How does a protein grip a surface where acidic side chains, which prefer water, lie among greasy ones, which prefer cover? That was the problem facing a nanobody at this site on a transcobalamin-like C-terminal domain-containing protein from Bacilli.

The target's sequence was: MKKWLFLMSASATLVACGTEATETAESINQANDLIEVTINVAVDGETIEDGSITSNVEEDAVLFDVMEASFDVEDEDGFITAINGYEQDEDANKYWLFDLNGEMAPVGAQDLELSDGDVVDFNLEELE

The nanobody started as: EVQLVESGGGLVQAGGSLRLSCVASGIELNKYFMAWYRQPPGNERDWVATINRDETKYADSVKGRFTVSRDNAKNTLYLQMNSLEPEDTATYYCWDMIRNIWGQGTLVTVSS

Folding the sequences together gives this model.
């Protein structure tokens, strides 16, 4: 965590009713030093309300910092324990896991540096 | 008390091998995400290897030389380290990535 993450997000201007599936991110004047990332958040395989975003962030942004800027995240020293009020449940053996580009993530969110076009899928799921 | 305990560190000559063990006590070794990290003297903790079920990933600096494995019957995660180099000198930690539990570490010193 030696980098200062400077998240170049536009103010989250939720414009107009309902389903703004198209994004304010395209109205941002993109510099060559911004990357585009997609984050999807699901519970038991179903995308939550406001759980899918496309964001323009600084080159080499760390996933944890992007999550903290984009969602209501609770953590223990960078270990995510809740997203948008959906908490892990040890008694139910349910935990937040994520994939990077459809594959197992090699590191935790606090250590994952993002690249342009990355797709991150978080899911709160019961482990076998 | 729930804890992870690493062992198997020590002094070894360059080119040698060591096998580290990480034993879970007070809890079963998780069958999913477990990792090895290392902290070289005076430096930050670096990722080494991760295992999830049967899938493994390695840092480029150790790929082909180190192997992570686990034996659930023995409640133990292993790191087999071959072709050791002085740059591998570090305290090695295991991490339960599901429960966010770290071991206390075992020191590996690789001499020229």
């Amino acid at each position: 965590m030696k980098k200062w993450l400077f998240l170049m997000s536009a103010s989250a201007t939720l414009v107009a009713c309902g389903t703004e599936a198209t994004e304010t991110a395209e109205s941002i004047n993109q510099a060559n030093d911004l990357i585009e990332v997609t984050i999807n958040v699901a519970v038991d395989g179903e995308t939550i309300e406001d759980g899918s975003i496309t964001s323009n962030v600084e080159e080499d942004a760390v996933l944890f910092d992007v999550m903290e800027a984009s969602f209501d995240v609770e953590d223990e020293d960078g270990f995510i324990t809740a997203i948008n009020g959906y908490e892990q449940d040890e008694d139910a053996n349910k935990y937040w896991l994520f994939d990077l580009n459809g594959e197992m993530a090699p590191v935790g969110a606090q250590d994952l540096e993002l690249s342009d076009g990355d797709v991150v899928d978080f899911n709160l799921e019961e482990l076998e | 008390e729930v804890q992870l305990v690493e062992s198997g560190g020590g002094l070894v000559q360059a080119g040698g091998s060591l096998r580290l063990s990480c034993v879970a006590s007070g809890i079963e070794l998780n069958k999913y995400f477990m990792a090895w990290y290392r902290q070289p003297p005076g430096n930050e903790r670096d990722w080494v290897a991760t295992i999830n079920r049967d899938e493994t990933k390695y840092a480029d600096s150790v790929k082909g030389r180190f192997t992570v494995s686990r034996d659930n019957a023995k409640n133990t995660l292993y790191l087999q380290m071959n072709s050791l180099e002085p740059e591998d000198t570090a305290t090695y930690y295991c991490w339960d990535m599901i429960r966010n539990i770290w071991g206390q570490g075992t020191l590996v010193t690789v001499s020229s």

Every structure and binding change I describe was computed, not measured. Each trial mutated the parent, meaning the best design up to that point. Numbering runs sequentially along each chain, with no antibody scheme, and residues are the binder's unless I assign them to the target.

## Trial 1

If Leu29→Phe and Phe33→Leu were made in CDR1, the prediction went, the nanobody would bind better. Position 29 had no lasting contact either way. Phe33 had rested against target Met104, whereas leucine only grazed target Leu97 and Ala105. The contacts did not explain the gain, but both mutations were kept.

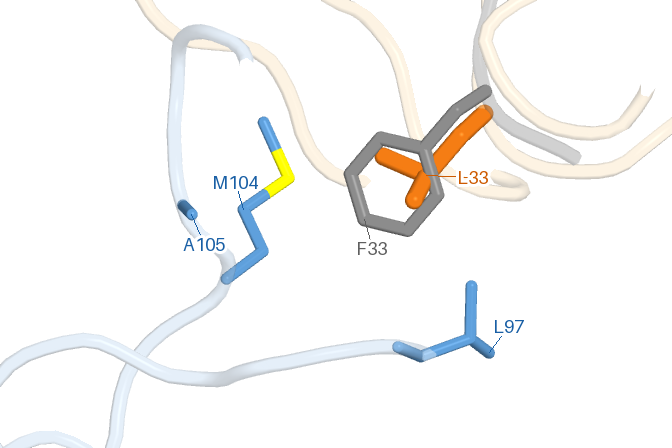
Phe33→Leu, with the old side chain gray, the new one orange, and target Leu97, Met104 and Ala105 blue. Each close-up shows one of several predicted models, with close polar atoms joined by dashes; the text goes by what most predictions agree on, which may be fewer bonds.

## Trial 2

Asn52→Arg in CDR2 and Met97→Phe in CDR3, versus the parent: predicted advantage to the parent. Arg52 stayed against target Met104 and added a salt bridge to target Asp99, while Phe97 still met target Val107. Elsewhere, contacts with target Met104, Pro106 and Gly108 disappeared, perhaps because the rigid ring fitted less easily than methionine.

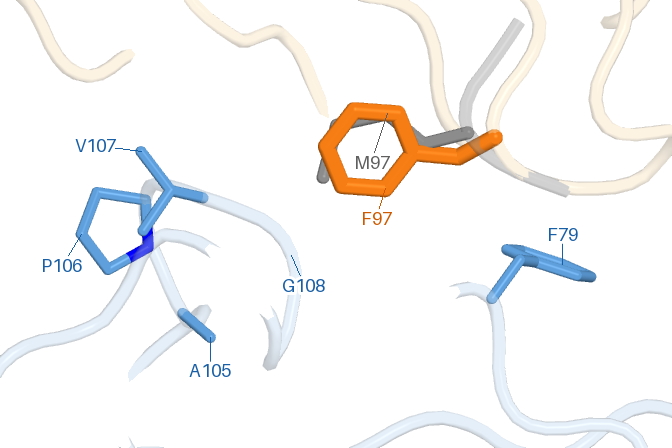
Met97→Phe near target Phe79, Pro106, Val107 and Gly108.

## Trial 3

The variant pairing Asn52→Arg with CDR3's Ile98→Leu gained predicted affinity and became the parent. Arg52 again bridged to target Asp99, and Leu98 kept isoleucine's contacts with target Tyr95, Leu97 and Leu127. The charge pair was a plausible cause, although neither mutation was tested alone.

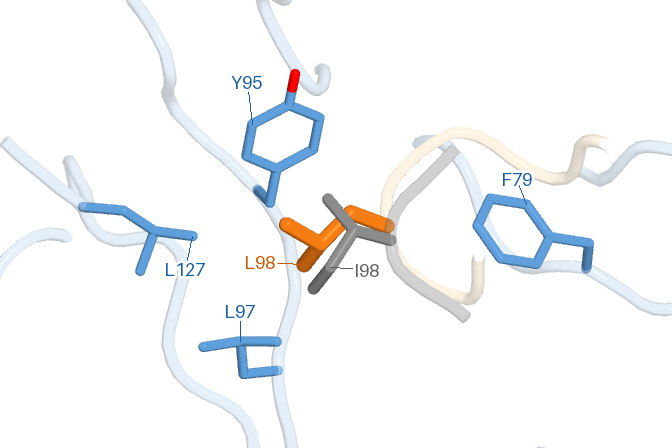
Ile98→Leu among target Phe79, Tyr95, Leu97 and Leu127.

## Trial 4

What Arg52→Val and CDR3's Asn100→Ser did to modelled binding was weaken it greatly. No reliable pose emerged. Valine could not have kept the salt bridge, and serine may have been too short to replace Asn100, which had hydrogen-bonded to target Glu76 and leaned on target Phe79.

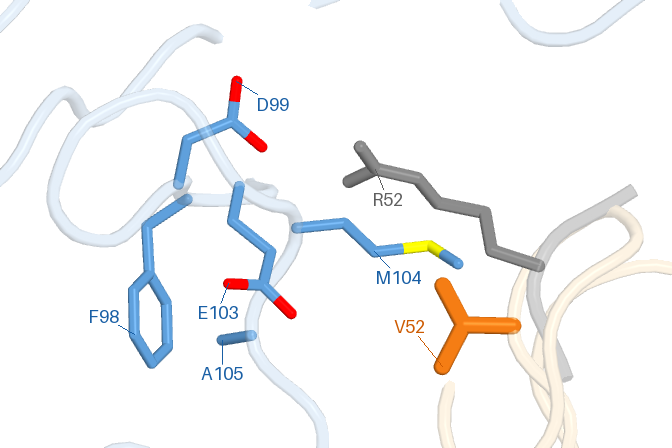
Arg52→Val near target Phe98, Asp99 and Met104.

## Trial 5

If I had to sum up the prediction for CDR1's Asn30→Asp with Met97→Phe, it would be "much worse." The variant could not be placed with confidence. Asn30 had made no stable contact, while Met97 had covered target Val107, so suspicion fell again on the phenylalanine.

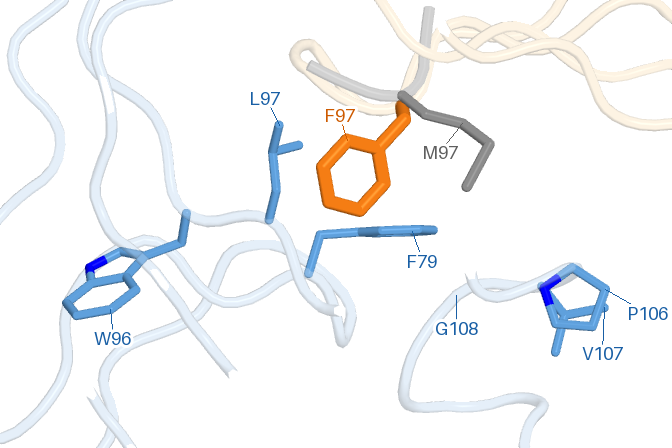
Met97→Phe beside target Phe79, Leu97 and Val107.

## Trial 6

With Tyr32→Asp in CDR1 and Thr56→Arg in CDR2, the nanobody was expected to bind far worse. Tyr32 had lain against target Leu127 and Glu128, and aspartate, small and negative, held neither. Arg56 merely brushed target Met104, as threonine had. Glu55 also came close to target Glu103, possibly adding repulsion to the lost packing.

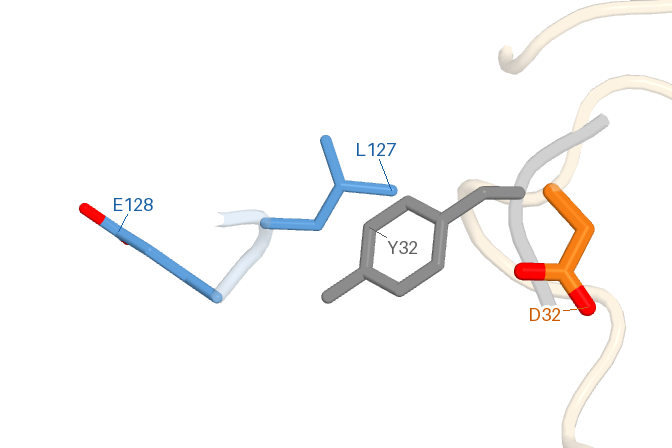
Tyr32→Asp beside target Leu127 and Glu128.

## Trial 7

CDR2's Ile51→Val and Leu98→Phe, against the parent: a large computed advantage to the parent. There was no trustworthy pose to inspect. Ile51 had only skimmed target Met104, but Leu98 had nestled among target Tyr95, Leu97 and Leu127, where a ring may have been the wrong shape.

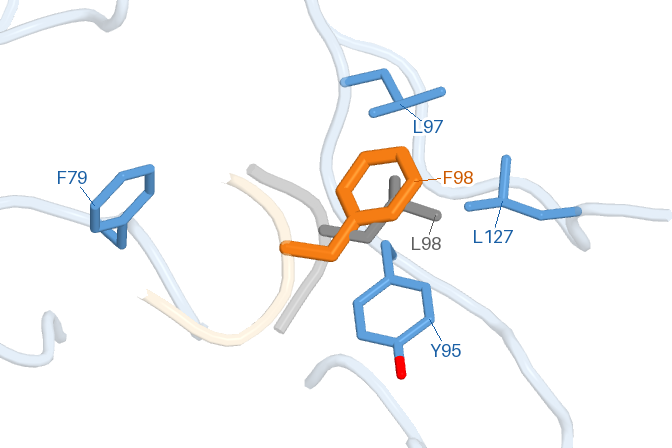
Leu98→Phe among target Phe79, Tyr95, Leu97 and Leu127.

## Trial 8

The Arg52→Tyr, Asn100→Ser variant lost a great deal of predicted affinity. Tyr52 packed against target Leu97 and Met104 but gave up the salt bridge to target Asp99. Ser100 kept target Phe79 without the hydrogen bond to target Glu76, and Arg99 left target Tyr95. Packing apparently could not replace the polar partnerships.

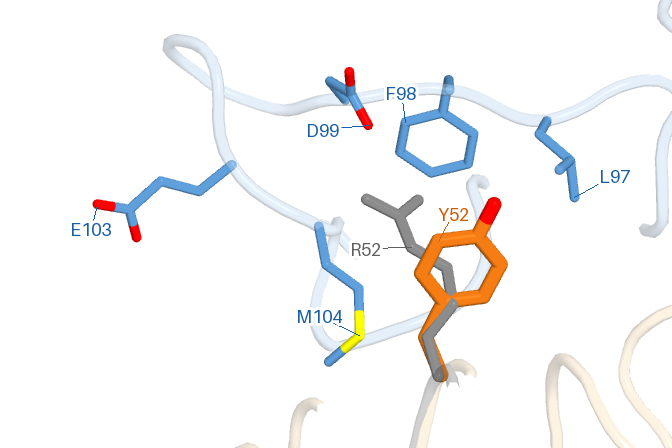
Arg52→Tyr near target Leu97, Asp99 and Met104.

## Trial 9

The effect of CDR2's Thr50→Glu with Leu98→Tyr was to weaken computed binding sharply. No dependable pose remained. Thr50 had fitted against target Met104 and Pro106, hydrogen-bonding to the proline's backbone. Burying a longer, charged side chain there could have been costly, as could the bulk at 98.

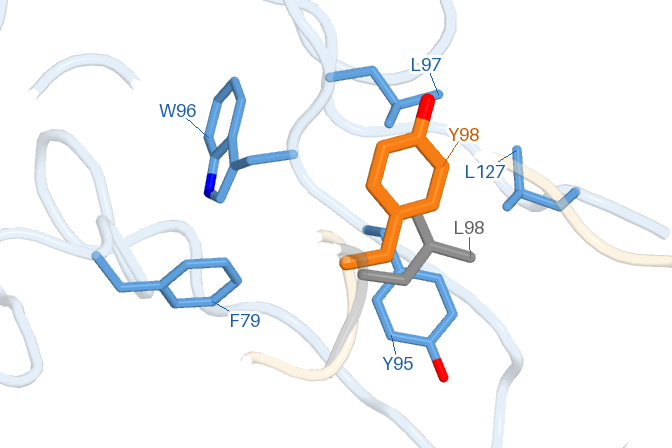
Leu98→Tyr, laid onto the parent's pose, near target Tyr95, Leu97 and Leu127.

## Trial 10

My word for Tyr32→Lys with CDR2's Arg53→Leu was "worse," by a wide predicted margin. Lys32 left target Glu128 but stayed on target Leu127, hydrogen-bonding to its backbone and to target Asn93. Leu53 grazed target Leu127 and Glu128, whereas arginine had held nothing steadily. Meanwhile Tyr37 lost its hydrogen bond to target Asp111, and Trp47 and Thr50 each lost a contact with target Pro106. Those losses may have outweighed the new bonds.

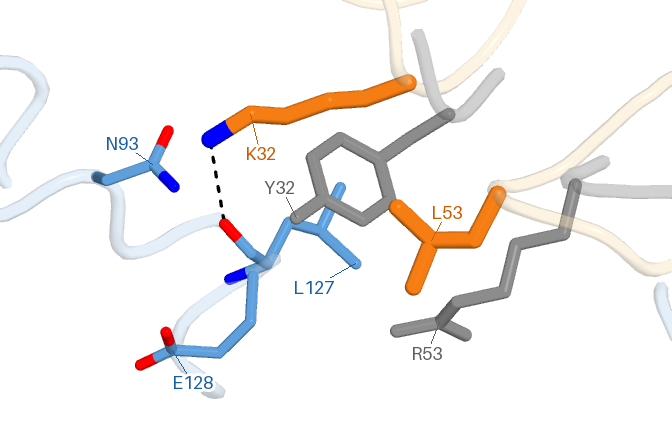
Tyr32→Lys and Arg53→Leu near target Asn93, Leu127 and Glu128.

## Trial 11

Given Lys31→Ile in CDR1 and Arg53→Gly, the nanobody was predicted to bind better, and both were carried forward. Neither position had a steady contact before or after. Yet Phe29 now settled against target Asp91 and Asn93, which suggested an indirect effect on loop shape. The gain came despite Glu28 approaching the like-charged target Asp91, Tyr37 losing target Asp111, and Arg99 losing target Tyr95.

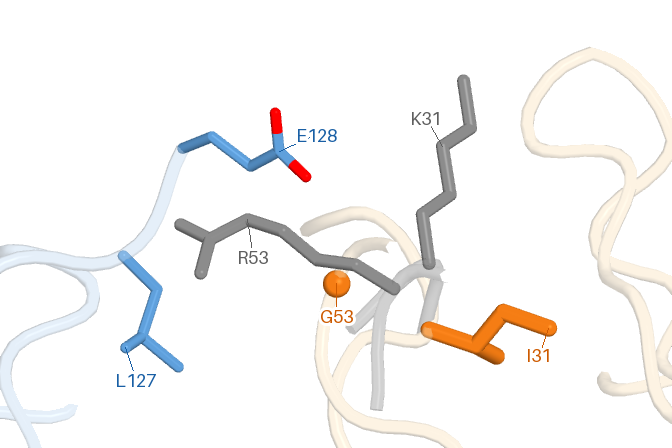
Arg53→Gly and Lys31→Ile, with target Leu127 and Glu128.

## Trial 12

Arg52→Val and Thr56→Trp versus the new parent: a large modelled advantage to the parent. Val52 kept target Met104 but lost arginine's salt bridge to target Asp99 and hydrogen bond to the backbone of target Phe98. Trp56 lacked even threonine's light touch on target Met104. The pose shifted, making contacts elsewhere but undoing those of Phe29. Removing Arg52 again looked costly.

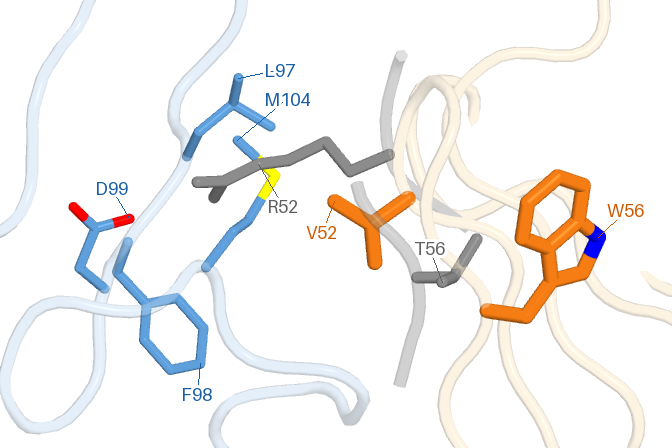
Arg52→Val and Thr56→Trp, with target Phe98, Asp99 and Met104.

## Trial 13

The Tyr32→Phe, Asn100→Tyr variant lost predicted affinity. Phe32 retained target Leu127 but not target Glu128, and Tyr100 sat on target Phe79 as asparagine had. Phe29 also came away from target Asp91 and Asn93. The hydroxyl of Tyr32 might have helped position CDR1, though either mutation could have been responsible.

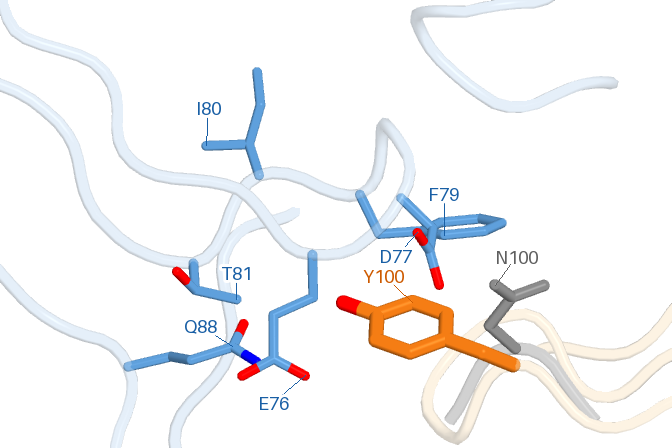
Asn100→Tyr near target Glu76, Phe79 and Gln88.

## Trial 14

What Asn30→Asp and Leu33→Tyr did to predicted binding was strengthen it, and both joined the parent. Position 30 still had no lasting contact. Leu33 had scarcely reached target Leu97, whereas tyrosine packed against target Leu97 and Met104 and hydrogen-bonded to the backbone of target Ala105. A ring with a polar tip plausibly suited this spot, although its contribution was not isolated.

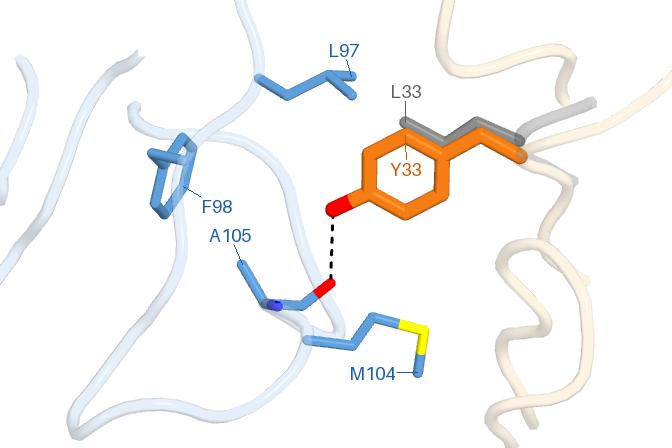
Leu33→Tyr among target Leu97, Met104 and Ala105.

## Trial 15

In short, the computed verdict on Thr56→Ser with Leu98→Tyr was "far worse." Position 56 still only brushed target Met104. Tyr98 kept target Leu127 but traded target Tyr95 for target Leu97. Tyr32 lost target Leu127 and Glu55 neared target Glu103, though Tyr37 regained target Asp111. As with the earlier rings at 98, I suspected crowding.

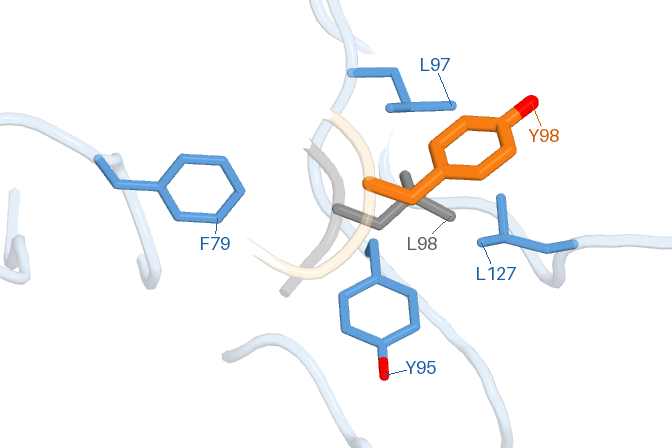
Leu98→Tyr among target Phe79, Tyr95, Leu97 and Leu127.

## Trial 16

If Tyr33→Lys and Ile51→Ala were made, binding was expected to be worse. Lys33 only skimmed target Leu97, Phe98 and Ala105, giving up tyrosine's packing and backbone hydrogen bond. Ala51, like isoleucine, hardly met target Met104, though shrinking it could have loosened the nanobody's own core.

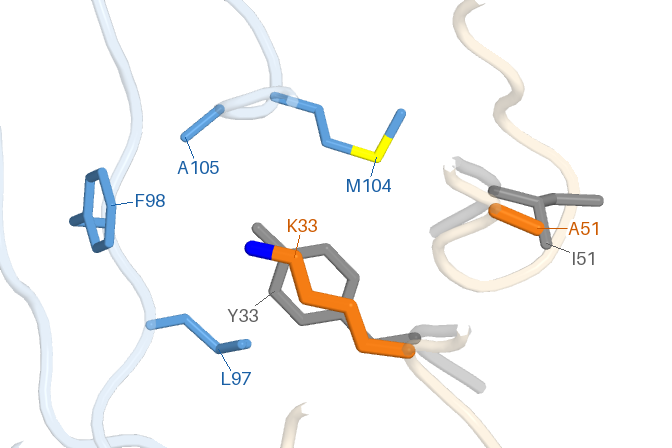
Tyr33→Lys and Ile51→Ala, with target Leu97, Met104 and Ala105.

## What the predictions favored

The best design came from trial 14 and was predicted to bind far better than the start, with a confidently modelled interface. It carried Leu29→Phe, Asn30→Asp, Lys31→Ile, Phe33→Tyr, Asn52→Arg, Arg53→Gly and Ile98→Leu.

Its sequence was: EVQLVESGGGLVQAGGSLRLSCVASGIEFDIYYMAWYRQPPGNERDWVATIRGDETKYADSVKGRFTVSRDNAKNTLYLQMNSLEPEDTATYYCWDMLRNIWGQGTLVTVSS

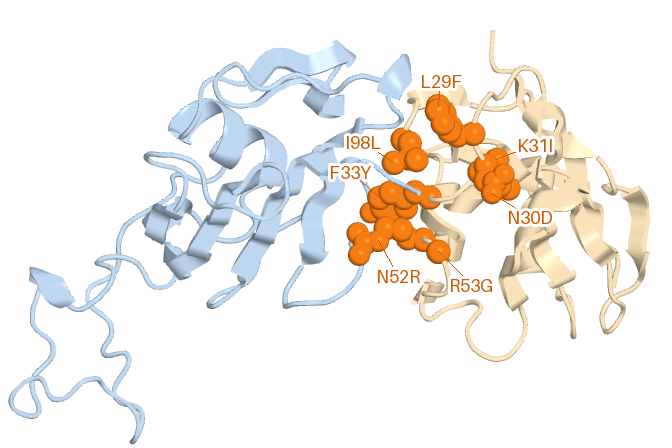
The final complex, with the target pale blue, the binder pale orange, and side chains that differ from the start as orange spheres.

Because mutations came in pairs, these preferences remained inferences. The predictions favored covering the target's loop from Met104 to Val107 while hydrogen-bonding to its backbone, as Tyr33, Trp47, Thr50 and Lys57 did. They favored long, positive side chains facing the neighboring acids, with Arg52 at target Asp99 and Lys57 at target Glu103. For the hydrophobic surface, they preferred flexible Met97 on target Val107, aliphatic Leu98 on target Tyr95 and Leu127, and aromatic Tyr32 on that same leucine, with Asn100 resting on target Phe79.

The changes to avoid were those that accompanied predicted losses: rings at 97 or 98, charges at 32, 33 or 50, and replacement of Arg52 or Asn100.